Q: A phenylalanine sits on a strand of our target, a LytTR family transcriptional regulator from Lacihabitans, and a 70-residue minibinder gathers several side chains around it.

The target sequence is: MNLKYIFVGCQKNVRSTDVVYVQAKANYSIVKMKDGREFLVATTLKRMEEKLEGCGFIRPHKSFLINTEYILKYESGVLSLTNGLSCGCSRRKRQEIDLMFGSSKRLYIKKTLV

The starting binder is: GPSRAAILRRMRRMRRRANRAYDRVEADPGNERLMRRASRLNERFIRFVKQNPDVAALMEGEDDEEGEDD

In silico complex, binder last:
Amino acid sequence: MNLKYIFVGCQKNVRSTDVVYVQAKANYSIVKMKDGREFLVATTLKRMEEKLEGCGFIRPHKSFLINTEYILKYESGVLSLTNGLSCGCSRRKRQEIDLMFGSSKRLYIKKTLV
Amino acid sequence: GPSRAAILRRMRRMRRRANRAYDRVEADPGNERLMRRASRLNERFIRFVKQNPDVAALMEGEDDEEGEDD
Repeated sequence: MNLKYIFVGCQKNVRSTDVVYVQAKANYSIVKMKDGREFLVATTLKRMEEKLEGCGFIRPHKSFLINTEYILKYESGVLSLTNGLSCGCSRRKRQEIDLMFGSSKRLYIKKTLV
Repeated sequence: GPSRAAILRRMRRMRRRANRAYDRVEADPGNERLMRRASRLNERFIRFVKQNPDVAALMEGEDDEEGEDD
């Protein structure tokens, strides 16, 4: 898992490890930081996914790119993040994500956050 | 005022311009002039989107196909 710096506007580069998720809106993206800040960027989610390749991000459906370091729990096709977000998987992504965290019949809980 | 189609073409152009500026920042990290320009273009694009939410909605929901960002 690699650390990268991502330019988020406001003349700031942020560490990929501090990004919880990126959410697609209409024609921009929201970069959600672990400290609660949000940055609105013209970059599409597809482009952001390419930039964050190898940084531990997954795309469970078309509107969310999620840093796996902040996944608290996965159960029944729903990812629960440390910041309180719940994110389902699209039909196309469900099988892939199930394999990543075990079958949908298994509960995944990240133990490093105890 | 301008047509919805004209606003959409401008909105797409502004997004492309902001993204190209981002690419330049990434190719030359720490260049403050490039970072300031990319920030201004991003802010202008986001403001334009918020001023034209009905047109912005027309850009959403397009399939994620190769070259969409180009």

How do the two meet?

A: Every structure and outcome here is computed, with no binding measured. The binder's Y22, V25, M35 and A38 surround that phenylalanine, the target's F7. Binder helix 1 also forms salt bridges with the target's R47 and K51, helix 2 hydrogen-bonds to exposed target backbone, and helix 3 lies by the target's A26 and N27.

Q: The first design combines R15E, V25A and S39N. The binder's R15 grazes the target's N27, A42 and T44, V25 rests on F7, and S39 hydrogen-bonds to the backbone of C10 and Q11. What happens?

A: Predicted binding is much weaker, and no reliable pose emerges. Alanine may cover too little of the target's F7, or asparagine may fit poorly in serine's place, but the mutations cannot be separated. The start remains the working design.

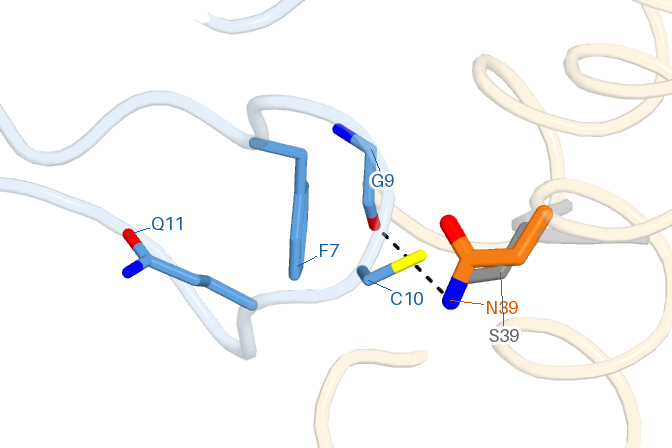
S39N is shown near the target's F7, G9, C10 and Q11, with the old side chain gray, the new one orange and target residues blue. These views use one predicted model apiece and draw its polar contacts as dashes; a bond that most other predictions lack is treated as absent in the text.

Q: What about R15D, M59E and E66D? Besides R15's light contacts, the binder's M59 lies against the target's N27, and E66 brushes K46.

A: The set is predicted to be strongly deleterious and is dropped. The binder has no dependable placement. Burying new carboxylates near the target's N27 could be costly, though that is only an inference.

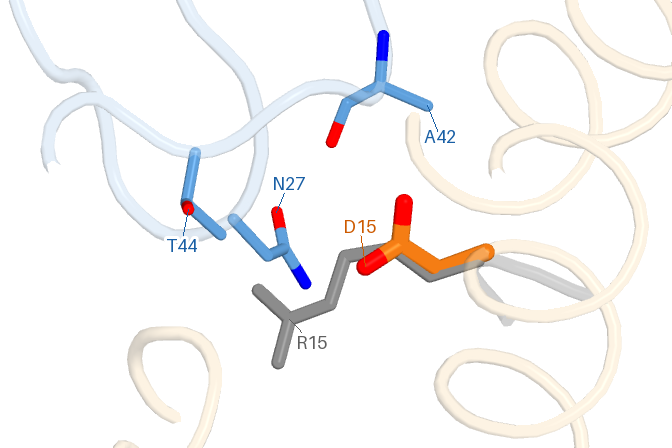
R15D is overlaid on the earlier pose, by the target's N27, A42 and T44.

Q: And E66Q alone, at that same glancing contact with the target's K46?

A: It is predicted to be neutral and is not kept. Glutamine makes no lasting contact, suggesting that this charge contributes little.

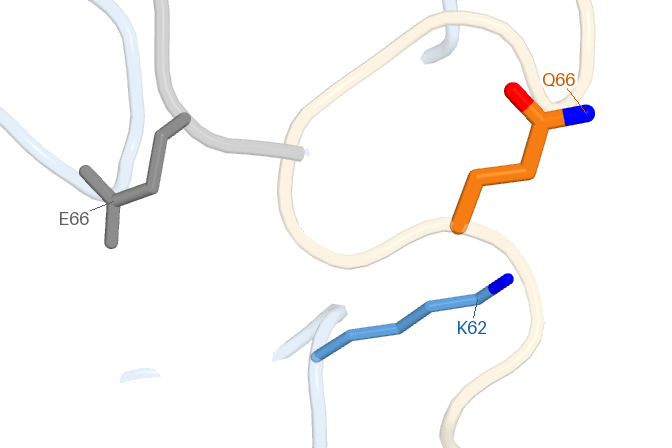
E66Q appears near the target's K62, with the old binder overlaid on the new pose.

Q: Next come M11H, N19Q and A38Y. The binder's M11 skims the target's N27, N19 hydrogen-bonds to T43, and A38 sits on F7.

A: Predicted binding is far weaker, so the start stays. The binder's H11 meets the target's N27, while Y38 contacts F7 and G9 and bonds to the A42 backbone. However, Q19 loses the bond to the target's T43, and the binder's Y22 and S39 lose their respective contact with V41 and bond to Q11. The large tyrosine may displace its neighbours, or glutamine may be too long.

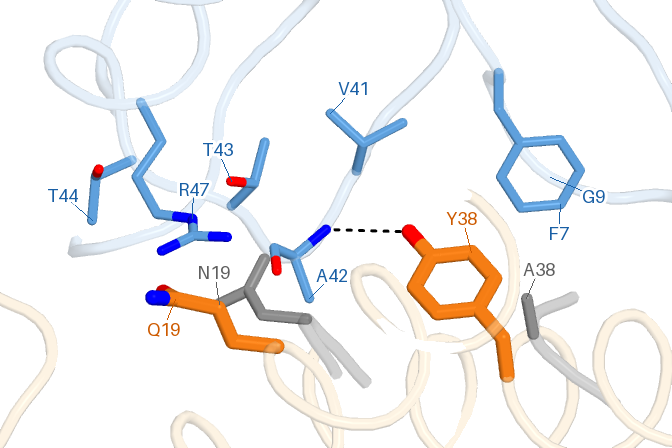
A38Y and N19Q are drawn with the target's F7, G9, A42, T43 and R47.

Q: The binder's E60 leans on the target's A26. What does E60M do?

A: Predicted binding is about the same, and the mutation is left behind. Methionine also leans on the target's A26, so that contact probably needs no charge.

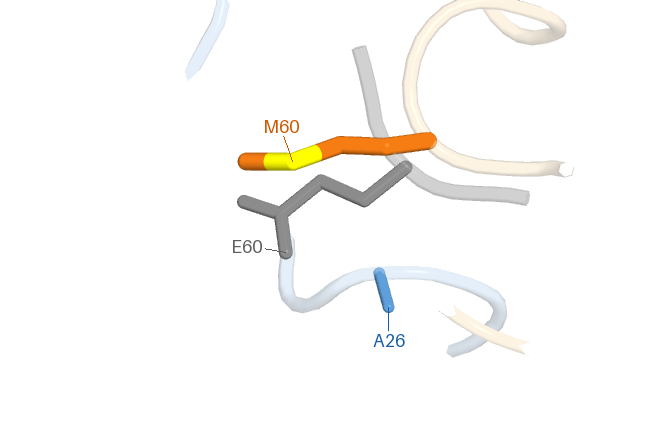
E60M is shown beside the target's A26.

Q: What of R15P, replacing the arginine that grazes the target's N27, A42 and T44?

A: It is predicted to be beneficial, and this becomes the working design. Proline itself only brushes the target's N27 and A42. The gains lie nearby: the binder's N19 settles against the target's T43 and hydrogen-bonds to R47, and the M11 backbone bonds to N27. Some helix 2 contacts fade, including the bond from the binder's S39 to the target's C10. Proline usually disturbs helices, so it may shift helix 1 into a closer fit.

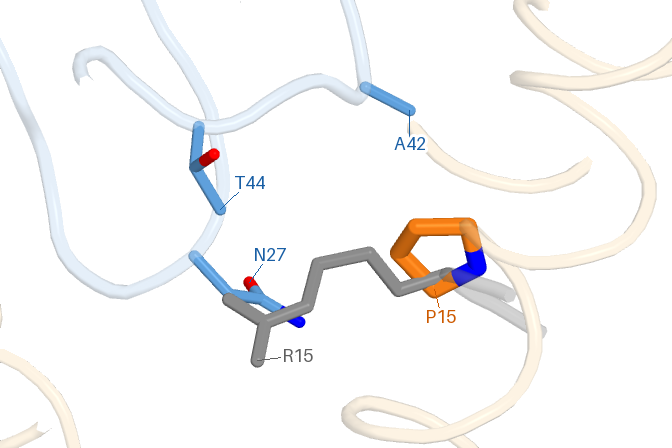
R15P is shown with the target's N27, A42 and T44.

Q: On that background, consider N42A, F45P and E68D. The binder's N42 touches the target's F7 and V41 and bonds to the backbone of L40 and A42. Binder F45 covers the target's N27, Y28 and A42, while E68 grazes R92.

A: Together they are predicted to be strongly deleterious and are discarded. The new alanine cannot make asparagine's side-chain hydrogen bonds and scarcely reaches the target. The binder's P45 contacts and bonds to the target's Y28 but leaves N27 and A42, and D68 has no stable partner. The lost bonds and a proline within helix 2 are both plausible causes.

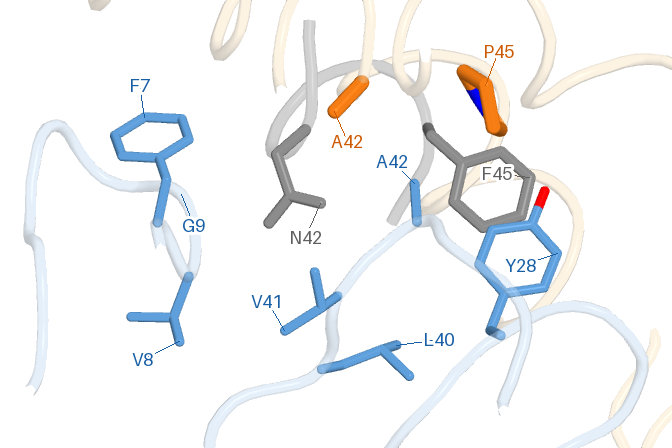
N42A and F45P are drawn with the target's F7, Y28, L40, V41 and A42.

Q: The binder's D63 has no consistent target contact. How does D63E fare?

A: Predicted binding is essentially unchanged, so D63 stays. The longer glutamate does form a salt bridge with the target's R59, but an exposed ion pair competes with water and may add little.

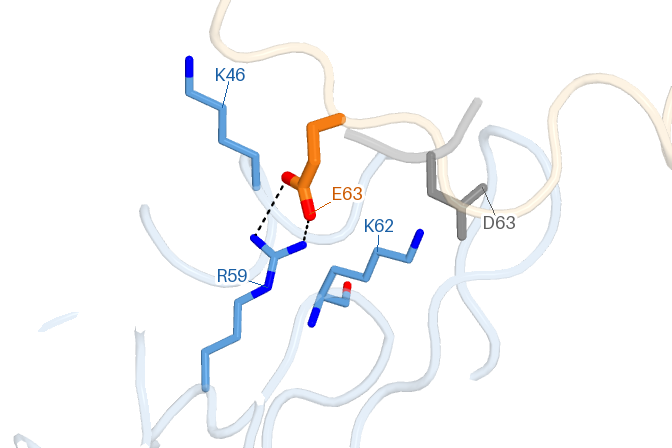
D63E appears with the target's K46, R59 and K62, the old binder overlaid on the new pose.

Q: Now take R12K, S39T and N42F. The binder's R12 brushes the target's N27, S39 touches Q11 and bonds to its backbone, and N42 bonds to the backbone of L40 and A42.

A: Predicted binding is much weaker, with no convincing pose, and none is kept. Phenylalanine, like alanine, cannot supply the amide's hydrogen bonds, and threonine's extra methyl might crowd the target's Q11 loop. Neither explanation is isolated.

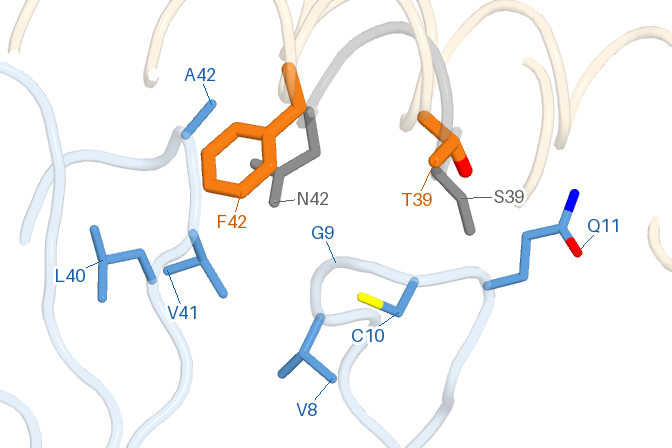
N42F and S39T are shown with the target's C10, Q11, L40, V41 and A42.

Q: What about N19K, M35I and F45L? The binder's N19 bonds to the target's T43, R47 and A42 backbone, M35 lies on F7 and Q11, and F45 covers N27, Y28 and A42.

A: This design is predicted to be strongly deleterious and is set aside. It yields no trustworthy complex. Lysine would put a positive charge beside the target's R47, while the other mutations reshape hydrophobic contacts, so any could contribute.

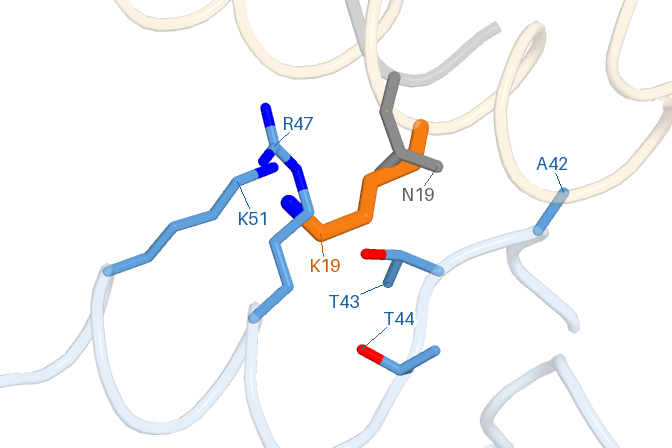
N19K is overlaid on the earlier pose, near the target's A42, T43 and R47.

Q: And F45Y alone, at that ring over the target's N27, Y28 and A42?

A: The prediction is neutral, leaving the working design as it is. Tyrosine keeps the target's N27 and A42 but loses Y28, and the binder's N19 gives up its bond to the A42 backbone. The site seems to accept either ring.

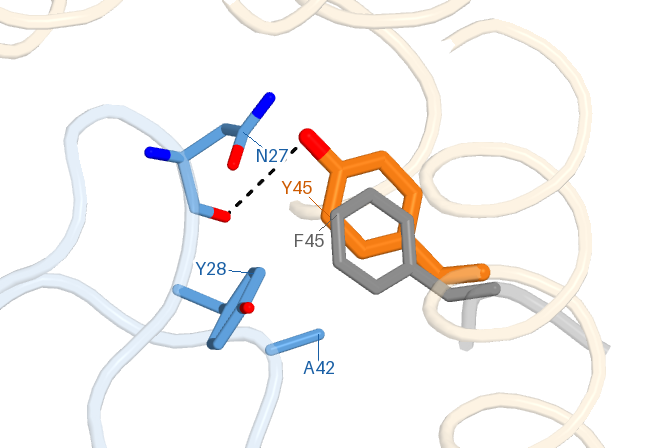
F45Y is shown against the target's N27, Y28 and A42.

Q: Suppose F45Y comes with P29L and E60A. The binder's loop residue P29 just reaches the target's N13, and E60 now only skims K25 and A26.

A: Predicted binding is stronger, and all three join R15P in the working design. The binder's L29 lies against the target's Y5 and N13, Y45 bonds to the N27 backbone, and A60 rests on A26. The target's N27 also gains the binder's V49 and A56 backbone as partners, while losing M59 and the M11 bond. Leucine's added hydrophobic surface may help, but only F45Y has been seen alone, where it is neutral, so credit belongs to the combination.

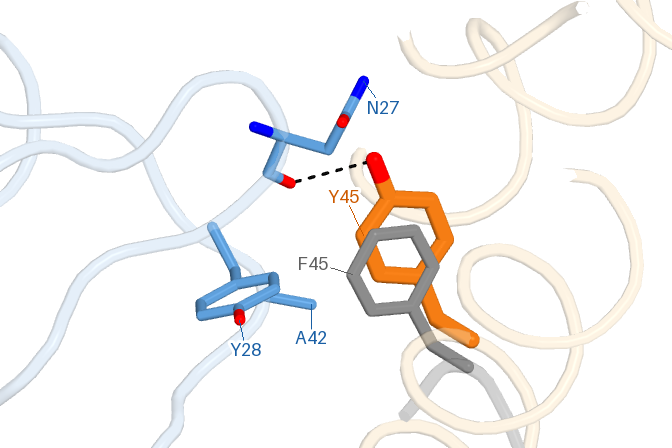
F45Y in this combination is drawn with the target's N27, Y28 and A42.

Q: Next are E26V, A38W and Y45W. The binder's E26 touches the target's I6 and F7, bonds to the F7 backbone and pairs with K51. Binder A38 sits on the target's F7, and Y45 on N27 and A42.

A: Predicted binding is far weaker, no credible pose is found, and the set is dropped. Valine can make neither of glutamate's polar interactions, and the tryptophans may be too bulky. Crowding at binder position 38 would also fit the design containing A38Y.

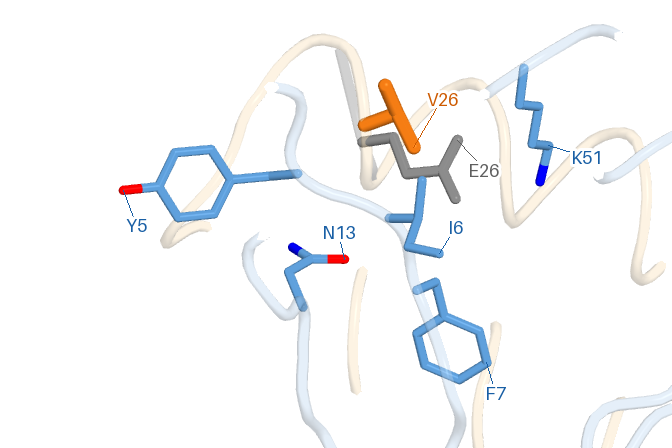
E26V is overlaid on the earlier pose, with the target's I6, F7 and K51.

Q: What do D23Q, E26R and D69H do? The binder's D23 forms salt bridges with the target's R47 and K51, E26 also pairs with K51, and D69 grazes T44.

A: They are predicted to be strongly deleterious and are not adopted. The binder finds no reliable position. Removing one acid and making another basic, opposite a positively charged target helix, probably replaces attraction with repulsion.

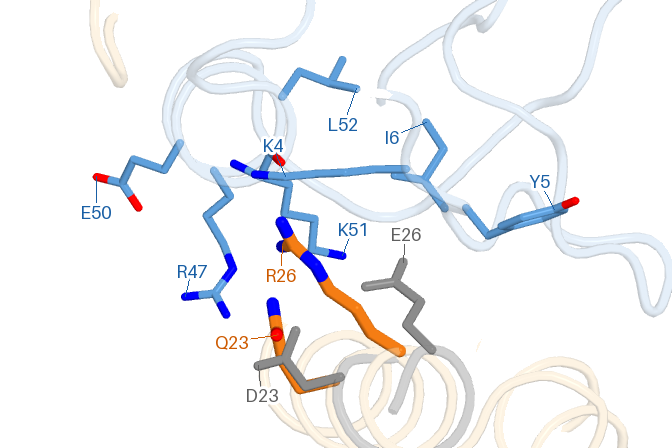
E26R and D23Q are overlaid on the earlier pose, near the target's I6, R47 and K51.

Q: The binder's P15 now just brushes the target's A42. What if P15R restores arginine?

A: Predicted binding is weaker, so proline stays. Arginine again grazes the target's N27, A42 and T44, and some helix 2 contacts return. But the binder's N19 loses its close fit with the target's T43 and its bond to R47, and L29 leaves N13. This mirrors R15P, supporting an indirect effect through the binder's N19.

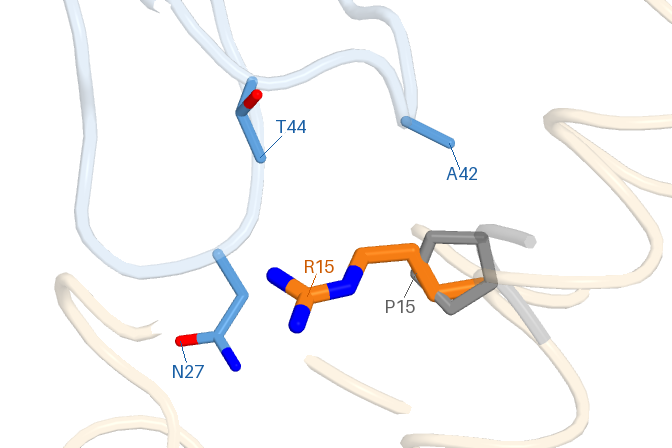
P15R is shown with the target's N27, A42 and T44.

Q: How about M11Y, R36A and D63S? These binder residues only lightly touch the target's N27, Q11 and A26, respectively.

A: The trio is predicted to be deleterious and is not carried forward. The binder's Y11 contacts and bonds to the target's N27, while A36 and S63 remain marginal. The binder's N42 loses contact with the target's F7, but the contacts do not clearly explain the decline.

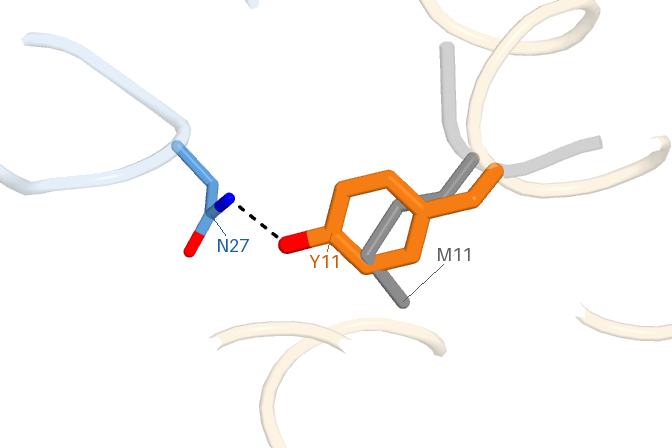
M11Y is drawn beside the target's N27.

Q: What does D63E do on this background, where the binder's D63 skims the target's A26?

A: It is again predicted to be neutral and is not kept. Glutamate also only skims the target's A26, with no salt bridge this time, so the extra length seems unimportant.

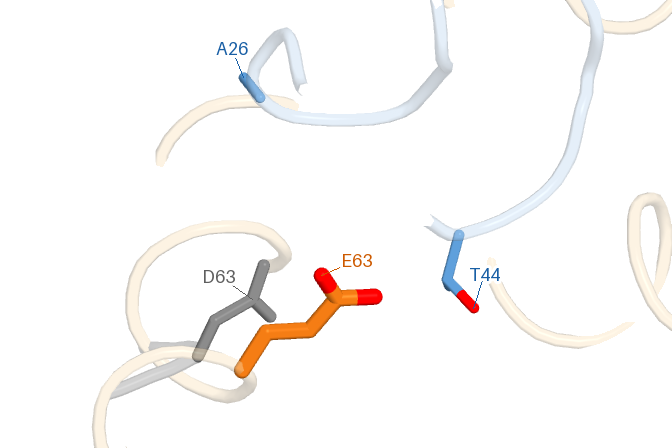
D63E is shown near the target's A26 and T44.

Q: And E43D, where the binder's glutamate has no lasting target contact?

A: Predicted binding stays about level, and E43 remains. Aspartate finds no partner either, consistent with a position outside the interface.

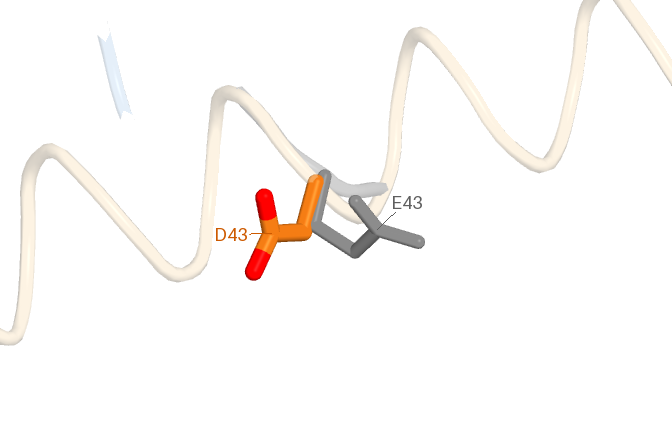
E43D is shown with no target residue close enough to draw.

Q: Which design comes out best overall?

A: The one carrying R15P, P29L, F45Y and E60A, which has a confidently modelled interface and stronger predicted binding than the start.

Its sequence is: GPSRAAILRRMRRMPRRANRAYDRVEADLGNERLMRRASRLNERYIRFVKQNPDVAALMAGEDDEEGEDD

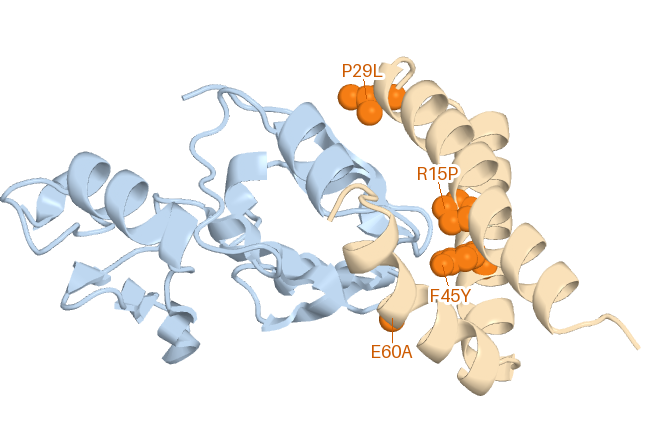
The whole complex shows the target in pale blue, the binder in pale orange and the side chains that differ from the start as orange spheres.

Q: What does this target want from a binder?

A: The predictions favor enclosing the target's F7 with the binder's Y22, V25, M35 and a small A38. They favor short polar side chains at the binder's N19, S39 and N42, bonding to the target's T43, R47 and exposed backbone, and acids at binder positions 23 and 26 facing the target's R47 and K51. Much of this is inferred from combined mutations.

Proline is preferred to arginine at binder position 15. Phenylalanine or tyrosine suits position 45, with tyrosine favored in company with L29 and A60. Single mutations at binder positions 43, 60, 63 and 66 make little predicted difference. The predictions argue against large rings at binder position 38, losing the amide at 42, proline at 45, and positive charge opposite the target's R47 and K51.